A two-helix minibinder against a DUF2267 protein

A tyrosine at the end of a helix marks this site on the DUF2267 domain-containing protein from unclassified Planctomycetota, where it accompanies a hydrophobic stretch and a pair of glutamates. The binder was a 71-residue minibinder with two helices. All structures and outcomes described here were computed, and none was measured in an experiment.

Target sequence: MTTTGVRTFDQSVEITREWLQEVQEQMGLEDEQRAFRVTRAILQTLRDRLTVEEAAEFAAQLPMLLQGVFYHGWSPTGKPVKIRNRQEFLDRVAENLMREQDPEEACRVVFSVLKQKMTGGEIEDVKRILPEPIRNLWP

Starting binder: SDIDEFIEMLKQAAAILTVIKKMQAKKVKKAKKKGDKKKYKKALKKLIKLIRQYQRFKRFLDAVVARRAQQ

Folding the sequences together gives this model.
């Protein structure tokens, strides 16, 4: 039996920071806190649009710290939220972004960074999960 | 304090995963009771995946809690 708790936590923090730094760099954001808020906006908007089963499948692909962010403040009751098209999705993302931030760019960057961290099998799973109207935001 | 807020967030996530597992377990029981072998096998496979997801997440939560206790 191994005591891996401290190392597992440190590794998850490191992975998450690397992910956020890449979002920060690609969007030209001032700091990691802004990258975190962008990432949260995308993940939580997507979470609400997915069925409960799809949300669990998608979250399983995330680093553990971001799984916590994904579920934070979420209720499985009343899901999926009706988001009928791409523009409605982006409008909901924008509600949680700063006014100067482009929601489409934010979504494409976050999805791109997420894809970079996945295997081929995981990528195919995400493509199946993503609602058709927003699938083309996935690179 | 920030880590305490993070632990609370993770505890909420674990509770949500528990609810999702229970919902899926009810689907498995229902499919077994109806004798629908296709639905039963499909539902059971999904439940097993959810249990494994929960176990991985719970181990992570316990690790975060243990790290906080060392401070």
């Amino acid at each position: 039996m191994t005591t891996t708790g401290v190392r597992t936590f440190d590794q998850s923090v490191e992975i998450t920071r690397e992910w956020l730094q890449e979002v920060q760099e690609q969007m030209g954001l001032e700091d990691e806190q802004r990258a975190f808020r962008v990432t949260r906006a995308i993940l939580q908007t997507l979470r609400d649009r997915l069925t409960v089963e799809e949300a669990a499948e998608f979250a399983a692909q995330l680093p553990m710290l971001l799984q916590g962010v994904f579920y934070h403040g979420w209720s499985p009751t009343g899901k999926p939220v009706k988001i009928r098209n791409r523009q409605e999705f982006l409008d909901r993302v924008a509600e949680n972004l700063m006014r100067e931030q482009d929601p489409e760019e934010a979504c494409r960057v976050v999805f791109s960074v997420l894809k970079q961290k996945m295997t081929g099998g995981e990528i195919e799973d995400v493509k199946r999960i993503l609602p058709e109207p927003i699938r083309n935001l996935w690179p | 304090s920030d880590i305490d807020e993070f632990i609370e967030m993770l505890k909420q996530a674990a509770a949500i995963l528990t609810v999702i597992k229970k919902m899926q377990a009810k689907k498995v029981k229902k499919a077994k009771k109806k004798g629908d072998k296709k639905k039963y096998k499909k539902a059971l496979k999904k439940l097993i995946k959810l249990i494994r997801q929960y176990q991985r997440f719970k181990r992570f939560l316990d690790a975060v809690v243990a790290r906080r206790a060392q401070q």

In the starting model, binder helix 1 lay against that tyrosine, target Y71, while helix 2 ran from target E53 past M64 to F9. Every mutation was in the binder, and each variant was compared with the baseline, the best design up to then.

The first variant combined R56→K, F57→G and A63→R. R56 had grazed target M64, F57 had rested on target Q67, and A63 on target G5. The modelled interface deteriorated. K56 packed against target M64 and R63 against target T8, but G57 only brushed target M64, and binder F60, V64 and R67 all left target F9. Lost packing probably outweighed the gains.

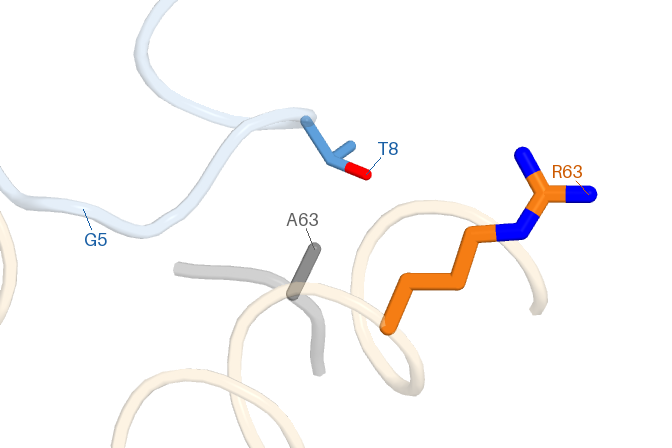
A63→R beside target G5 and T8, with the old side chain gray, the new one orange and target residues blue. In every panel, a dashed line is a polar contact in that particular model; the text counts only contacts that most of the models share.

Next came L17→F and F60→Y. The leucine had touched target Y71, and the phenylalanine target F9, S12, M64 and L65. The pair was predicted to bind far more weakly. F17 stayed on target Y71, while Y60 kept only target S12 and M64. A hydroxyl may suit that largely nonpolar patch poorly, though neither mutation was tried alone.

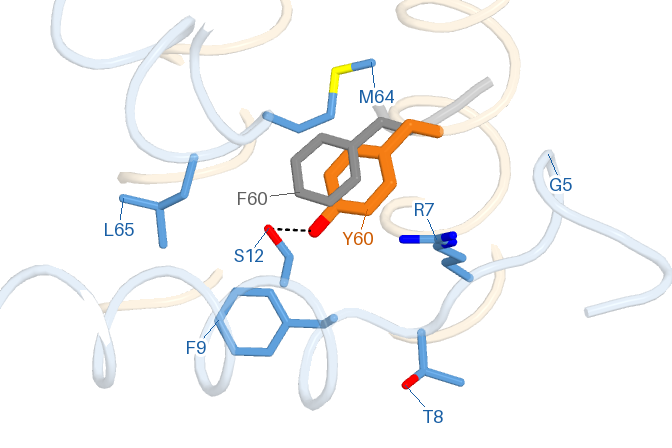
F60→Y with target F9, S12, M64 and L65.

F6→Y and L17→G replaced side chains lying against target L65 and Y71, respectively. By the score, this variant was far inferior. Y6 scarcely reached target L65 and G17 had no lasting contact, so two hydrophobic contacts faded together. Glycine may also have loosened helix 1.

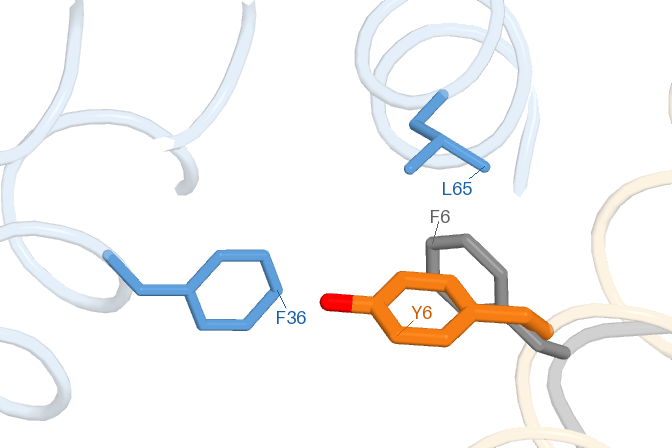
F6→Y near target F36 and L65.

D2→E altered a residue with no steady contact, and F6→W enlarged the ring on target L65. Together they were expected to help, and both entered the baseline. E2 remained off the target, whereas W6 spanned target L65 and V69, making the broader indole the likelier contributor.

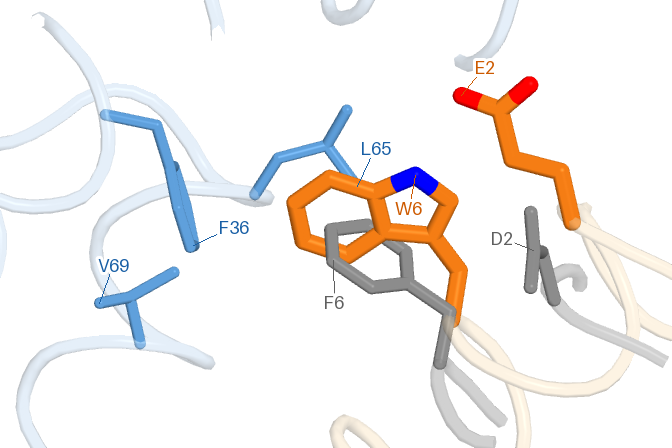
F6→W and D2→E, with target F36, L65 and V69.

A13→D was paired with Q53→L. A13 had sat against target Y71, while Q53 had touched target A60 and hydrogen-bonded to target Y71 and the A56 backbone. Predicted binding weakened. D13 gained hydrogen bonds to target H72, and L53 packed against target A56 and Y71 without glutamine's polar bonds. Stripping water from a carboxylate may have cost more than its new bonds repaid.

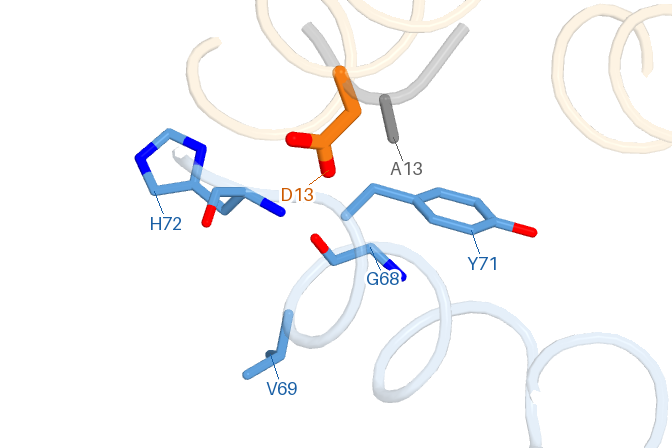
A13→D among target G68, V69, Y71 and H72.

K34→A removed a lysine that made no stable contact, and K46→R changed one salt-bridged to target E53. The score hardly moved, and the baseline stayed. A34 was also off the target and R46 only grazed target E53, suggesting that this bridge contributed little.

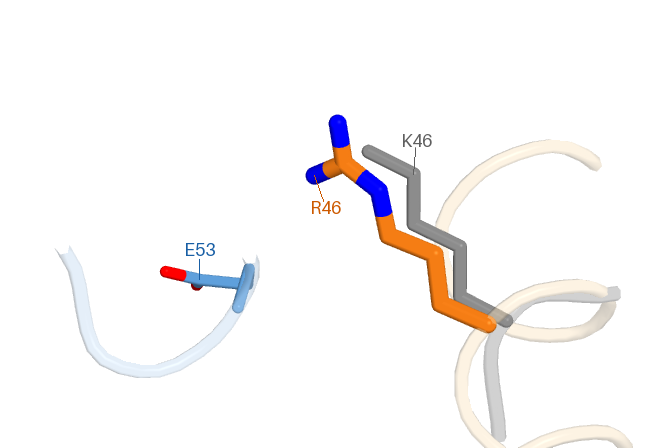
K46→R beside target E53.

M9→F, L10→K and Q53→A came together. M9 had covered target G68, V69 and H72, L10 had touched target L65, and Q53 had engaged target A56, A60 and Y71. The combination was expected to hurt badly. The binder could not be placed reliably, so there were no new contacts to interpret. Crowding at position 9, charge at 10 and lost hydrogen bonds at 53 were all possible causes.

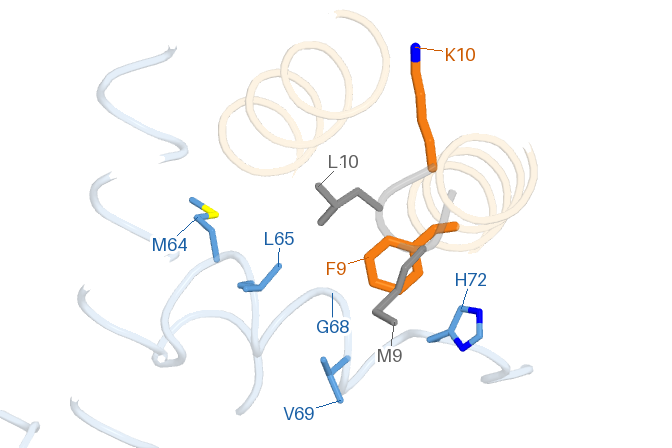
M9→F and L10→K, with target L65, G68, V69 and H72.

Another variant carried A13→N, L17→F and F60→L. A13 and L17 had both met target Y71, and F60 had covered target T8, F9, S12, M64 and L65. It was inferior by the score. N13 bonded to the target G68 backbone and F17 remained on target Y71, but L60 reached only target T8 and M64. Leucine was perhaps too small to replace the ring.

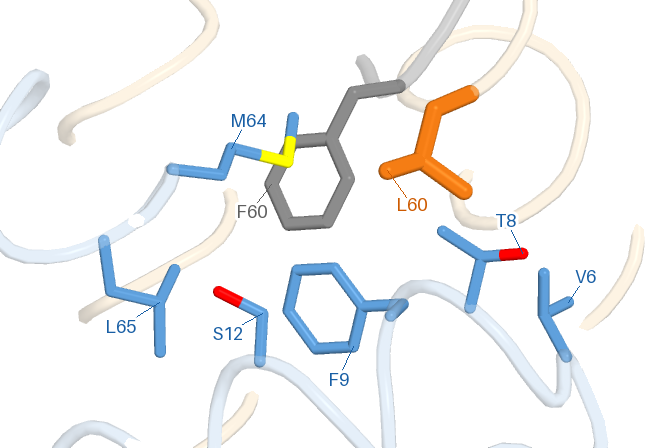
F60→L with target T8, F9, S12, M64 and L65.

L50→H and A63→Q changed residues that had brushed target A56 and rested on target G5, respectively. The modelled interface improved, and both mutations were carried forward. H50 remained marginal, while Q63 lay against target T8 and hydrogen-bonded to the target F9 backbone. Binder W6 also picked up target F9 as binder F60 left it. The contacts pointed toward position 63, although its effect was not isolated.

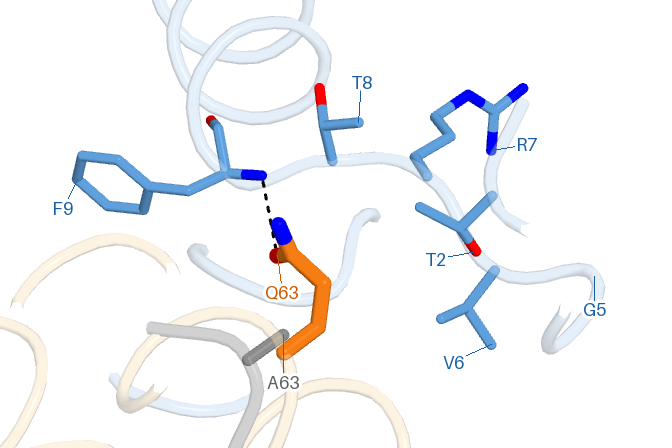
A63→Q near target G5, T8 and F9.

M9→L changed the residue over target G68, V69 and H72, and V19→K the one against target P76. Predicted binding was about the same, so neither was kept. Both new side chains retained those partners, presumably because leucine and the hydrocarbon stem of lysine offered comparable surfaces.

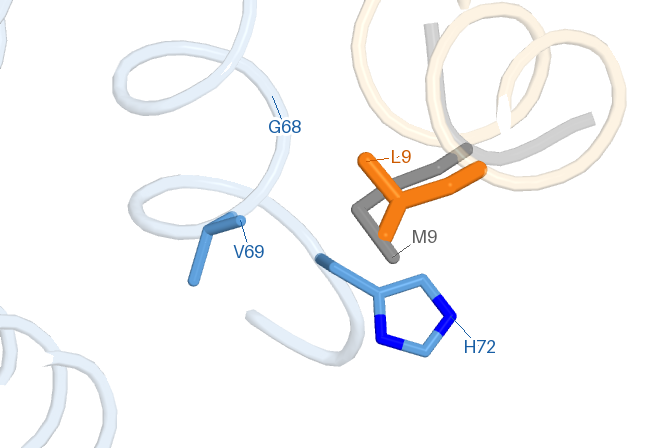
M9→L against target G68, V69 and H72.

L10→M and F57→S followed. L10 had leaned on target L65, and F57 on target M64 and Q67. This variant was predicted to bind more weakly. M10 merely skimmed target M64 and G68, and S57 barely reached target M64. Thinner packing from both helices was the likely reason.

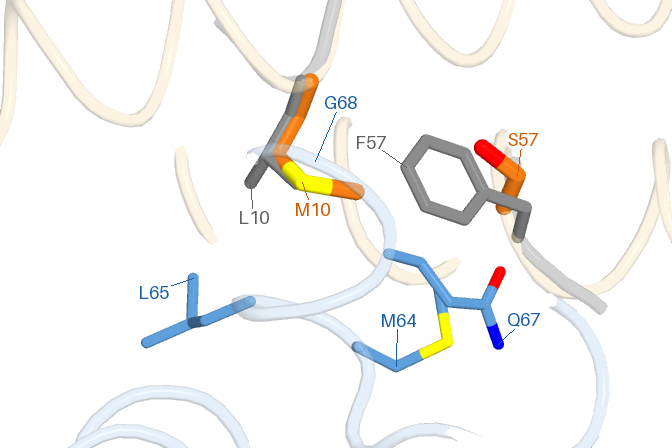
L10→M and F57→S, with target M64, L65, Q67 and G68.

A13→E replaced the alanine on target Y71, and K49→R a lysine in glancing contact with target E57. The modelled interface deteriorated. E13 packed against target Q67 and Y71 and bonded to the target G68 backbone, R49 had no steady partner, and binder F57 lost target M64 and Q67. A larger polar residue at 13 may have made its contacts at its neighbours' expense.

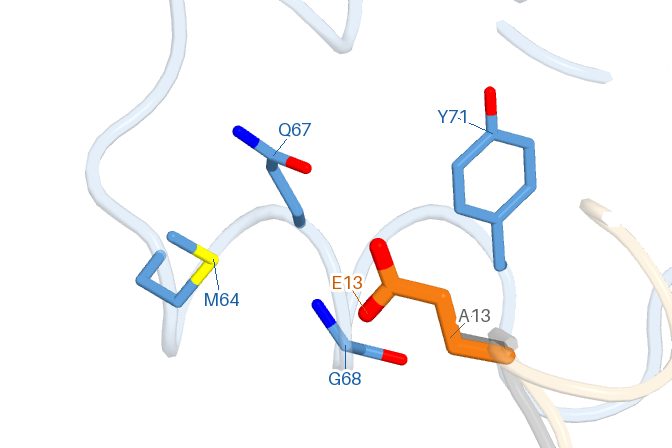
A13→E among target M64, Q67, G68 and Y71.

Q12→E, L17→K and R67→E each altered charge. Q12 had hydrogen-bonded to target H72 and the G73 backbone, L17 had touched target Y71, and R67 had lain on target F9 while salt-bridging target D10. The variant was predicted to bind more tightly and became the baseline. E12 kept its bonds and added packing on target H72. K17 held target Y71 and bonded to target Q67, while E67 bonded to target T8 and the backbone of target R7 and T8. Lysine offers both a nonpolar stem and a polar tip, and a carboxylate suits the exposed amides at the start of a helix, so either could have contributed.

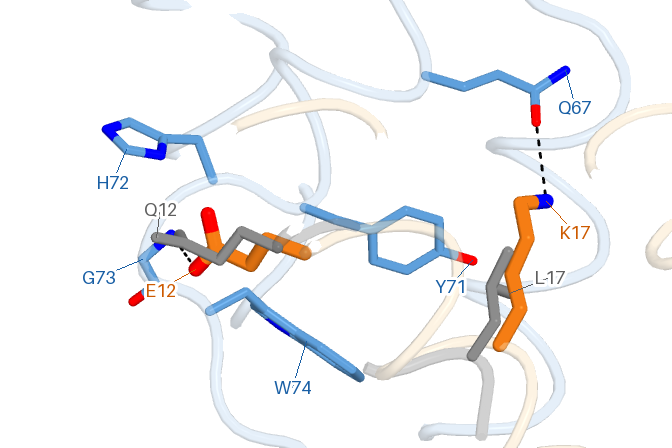
Q12→E and L17→K, with target Q67, Y71, H72 and G73.

V19→L, F57→L and V64→P were then combined. V19 had grazed target P76, F57 had contacted target M64 and Q67, and V64 target T8 and F9. The modelled interface deteriorated sharply. L19 settled on target P76, but L57 kept only target M64 and P64 had no persistent contact. Proline, which lacks a backbone amide hydrogen, plausibly distorted helix 2.

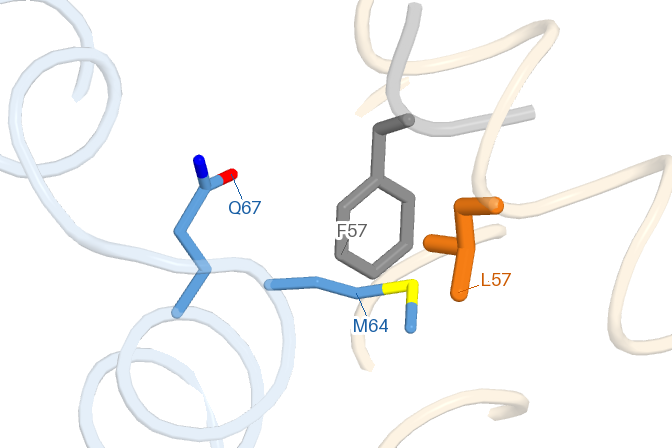
F57→L beside target M64 and Q67.

E12→Q, K27→R and Q63→S exchanged polar residues. E12 had bonded to target H72 and G73, K27 had salt-bridged target E53, and Q63 had touched target T8. The variant was about level by the score and was not adopted. R27 and S63 kept their contacts, while Q12 only brushed target H72, suggesting that the bonds from position 12 were dispensable.

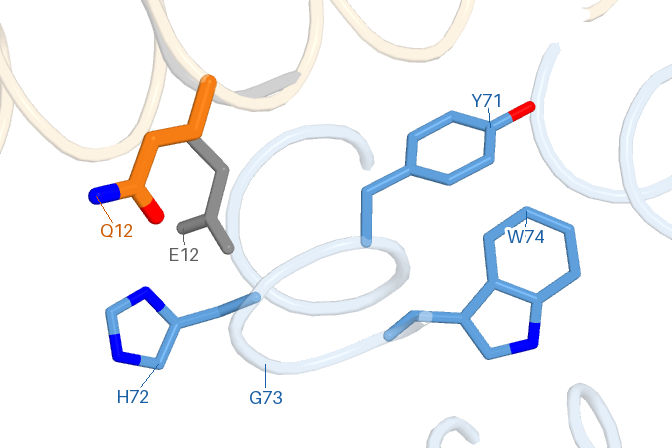
E12→Q near target H72 and G73.

L10→R and F60→M replaced the leucine on target L65 and the ring on target T8, S12 and M64. Much weaker binding was predicted. The binder adopted a different pose, in which neither new residue held a steady contact. Adding charge and removing a ring at the same hydrophobic stretch probably undermined the original arrangement.

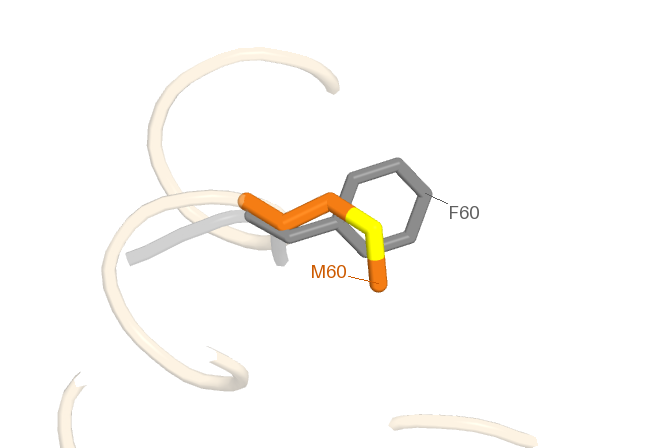
F60→M, with the old binder laid onto the new pose and no target residue close enough to draw.

K17→L, H50→K and Q63→N were tried together. K17 had engaged target Q67 and Y71, H50 had skimmed target E53 and A56, and Q63 had rested on target T8. These mutations were expected to hurt greatly. In a shifted pose, L17 kept target Y71, K50 took over the bond to target Q67, and N63 lost contact. Binder W6 also left target M1 and F36. Leucine had served at 17 in earlier baselines, so that reversion alone may not explain the loss.

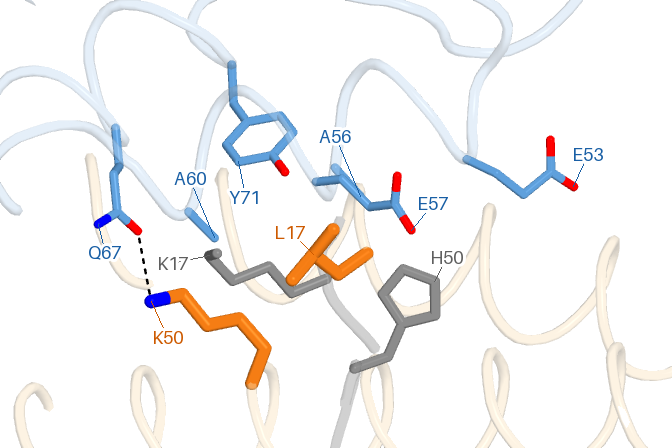
K17→L and H50→K, with target E53, A56, Q67 and Y71.

A14→L enlarged a residue with no regular target partner, and K46→R again changed the lysine paired with target E53. They were expected neither to help nor to hurt, and the baseline stood. L14 stayed off the target, while R46 lay against target E53 and bridged to target E57, apparently an even trade.

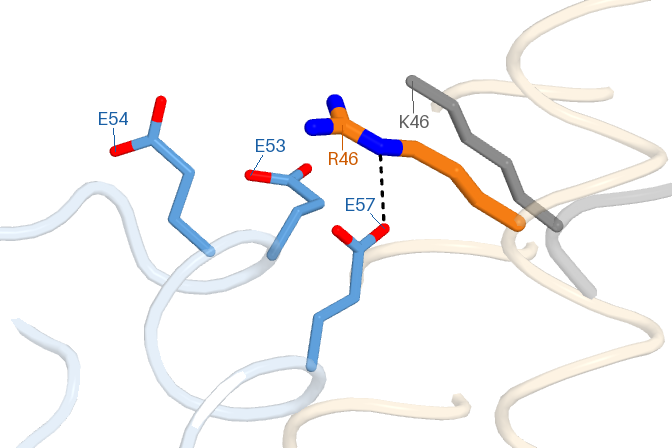
K46→R with target E53, E54 and E57.

The best design overall carried D2→E, F6→W, Q12→E, L17→K, L50→H, A63→Q and R67→E. It was far superior to the start by the score, and its interface was predicted with confidence.

Final binder: SEIDEWIEMLKEAAAIKTVIKKMQAKKVKKAKKKGDKKKYKKALKKLIKHIRQYQRFKRFLDQVVAERAQQ

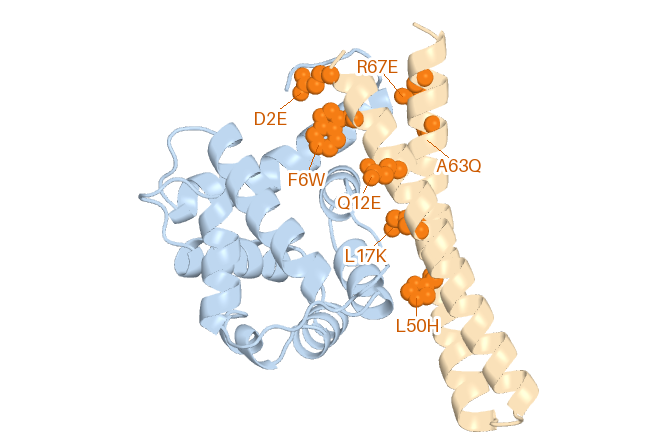
The final complex, with the target pale blue, the binder pale orange and side chains that differ from the start as orange spheres.

Taken together, the predictions favored a hydrophobic centre, although mutations always came in groups and individual roles remain inferences. On binder helix 1, that meant tryptophan at 6 against target F9, F36, L65 and V69, methionine or leucine at 9, and leucine at 10. Around target Y71, it meant a small alanine at 13, the unvaried isoleucines at 16 and 20, and a lysine at 17 that also reached target Q67. On helix 2, the predictions favored phenylalanines at 57 and 60 around target M64, valine at 64, and glutamate at 67 against the backbone of target R7 and T8. Glutamine or serine served at 63, and either lysine or arginine at 27 and 46 near target E53. They disfavored variants that put charge at 10, larger polar residues at 13, tyrosine at 6 or 60, smaller side chains at 57 or 60, or glycine or proline in the contacting helices, even when new hydrogen bonds appeared.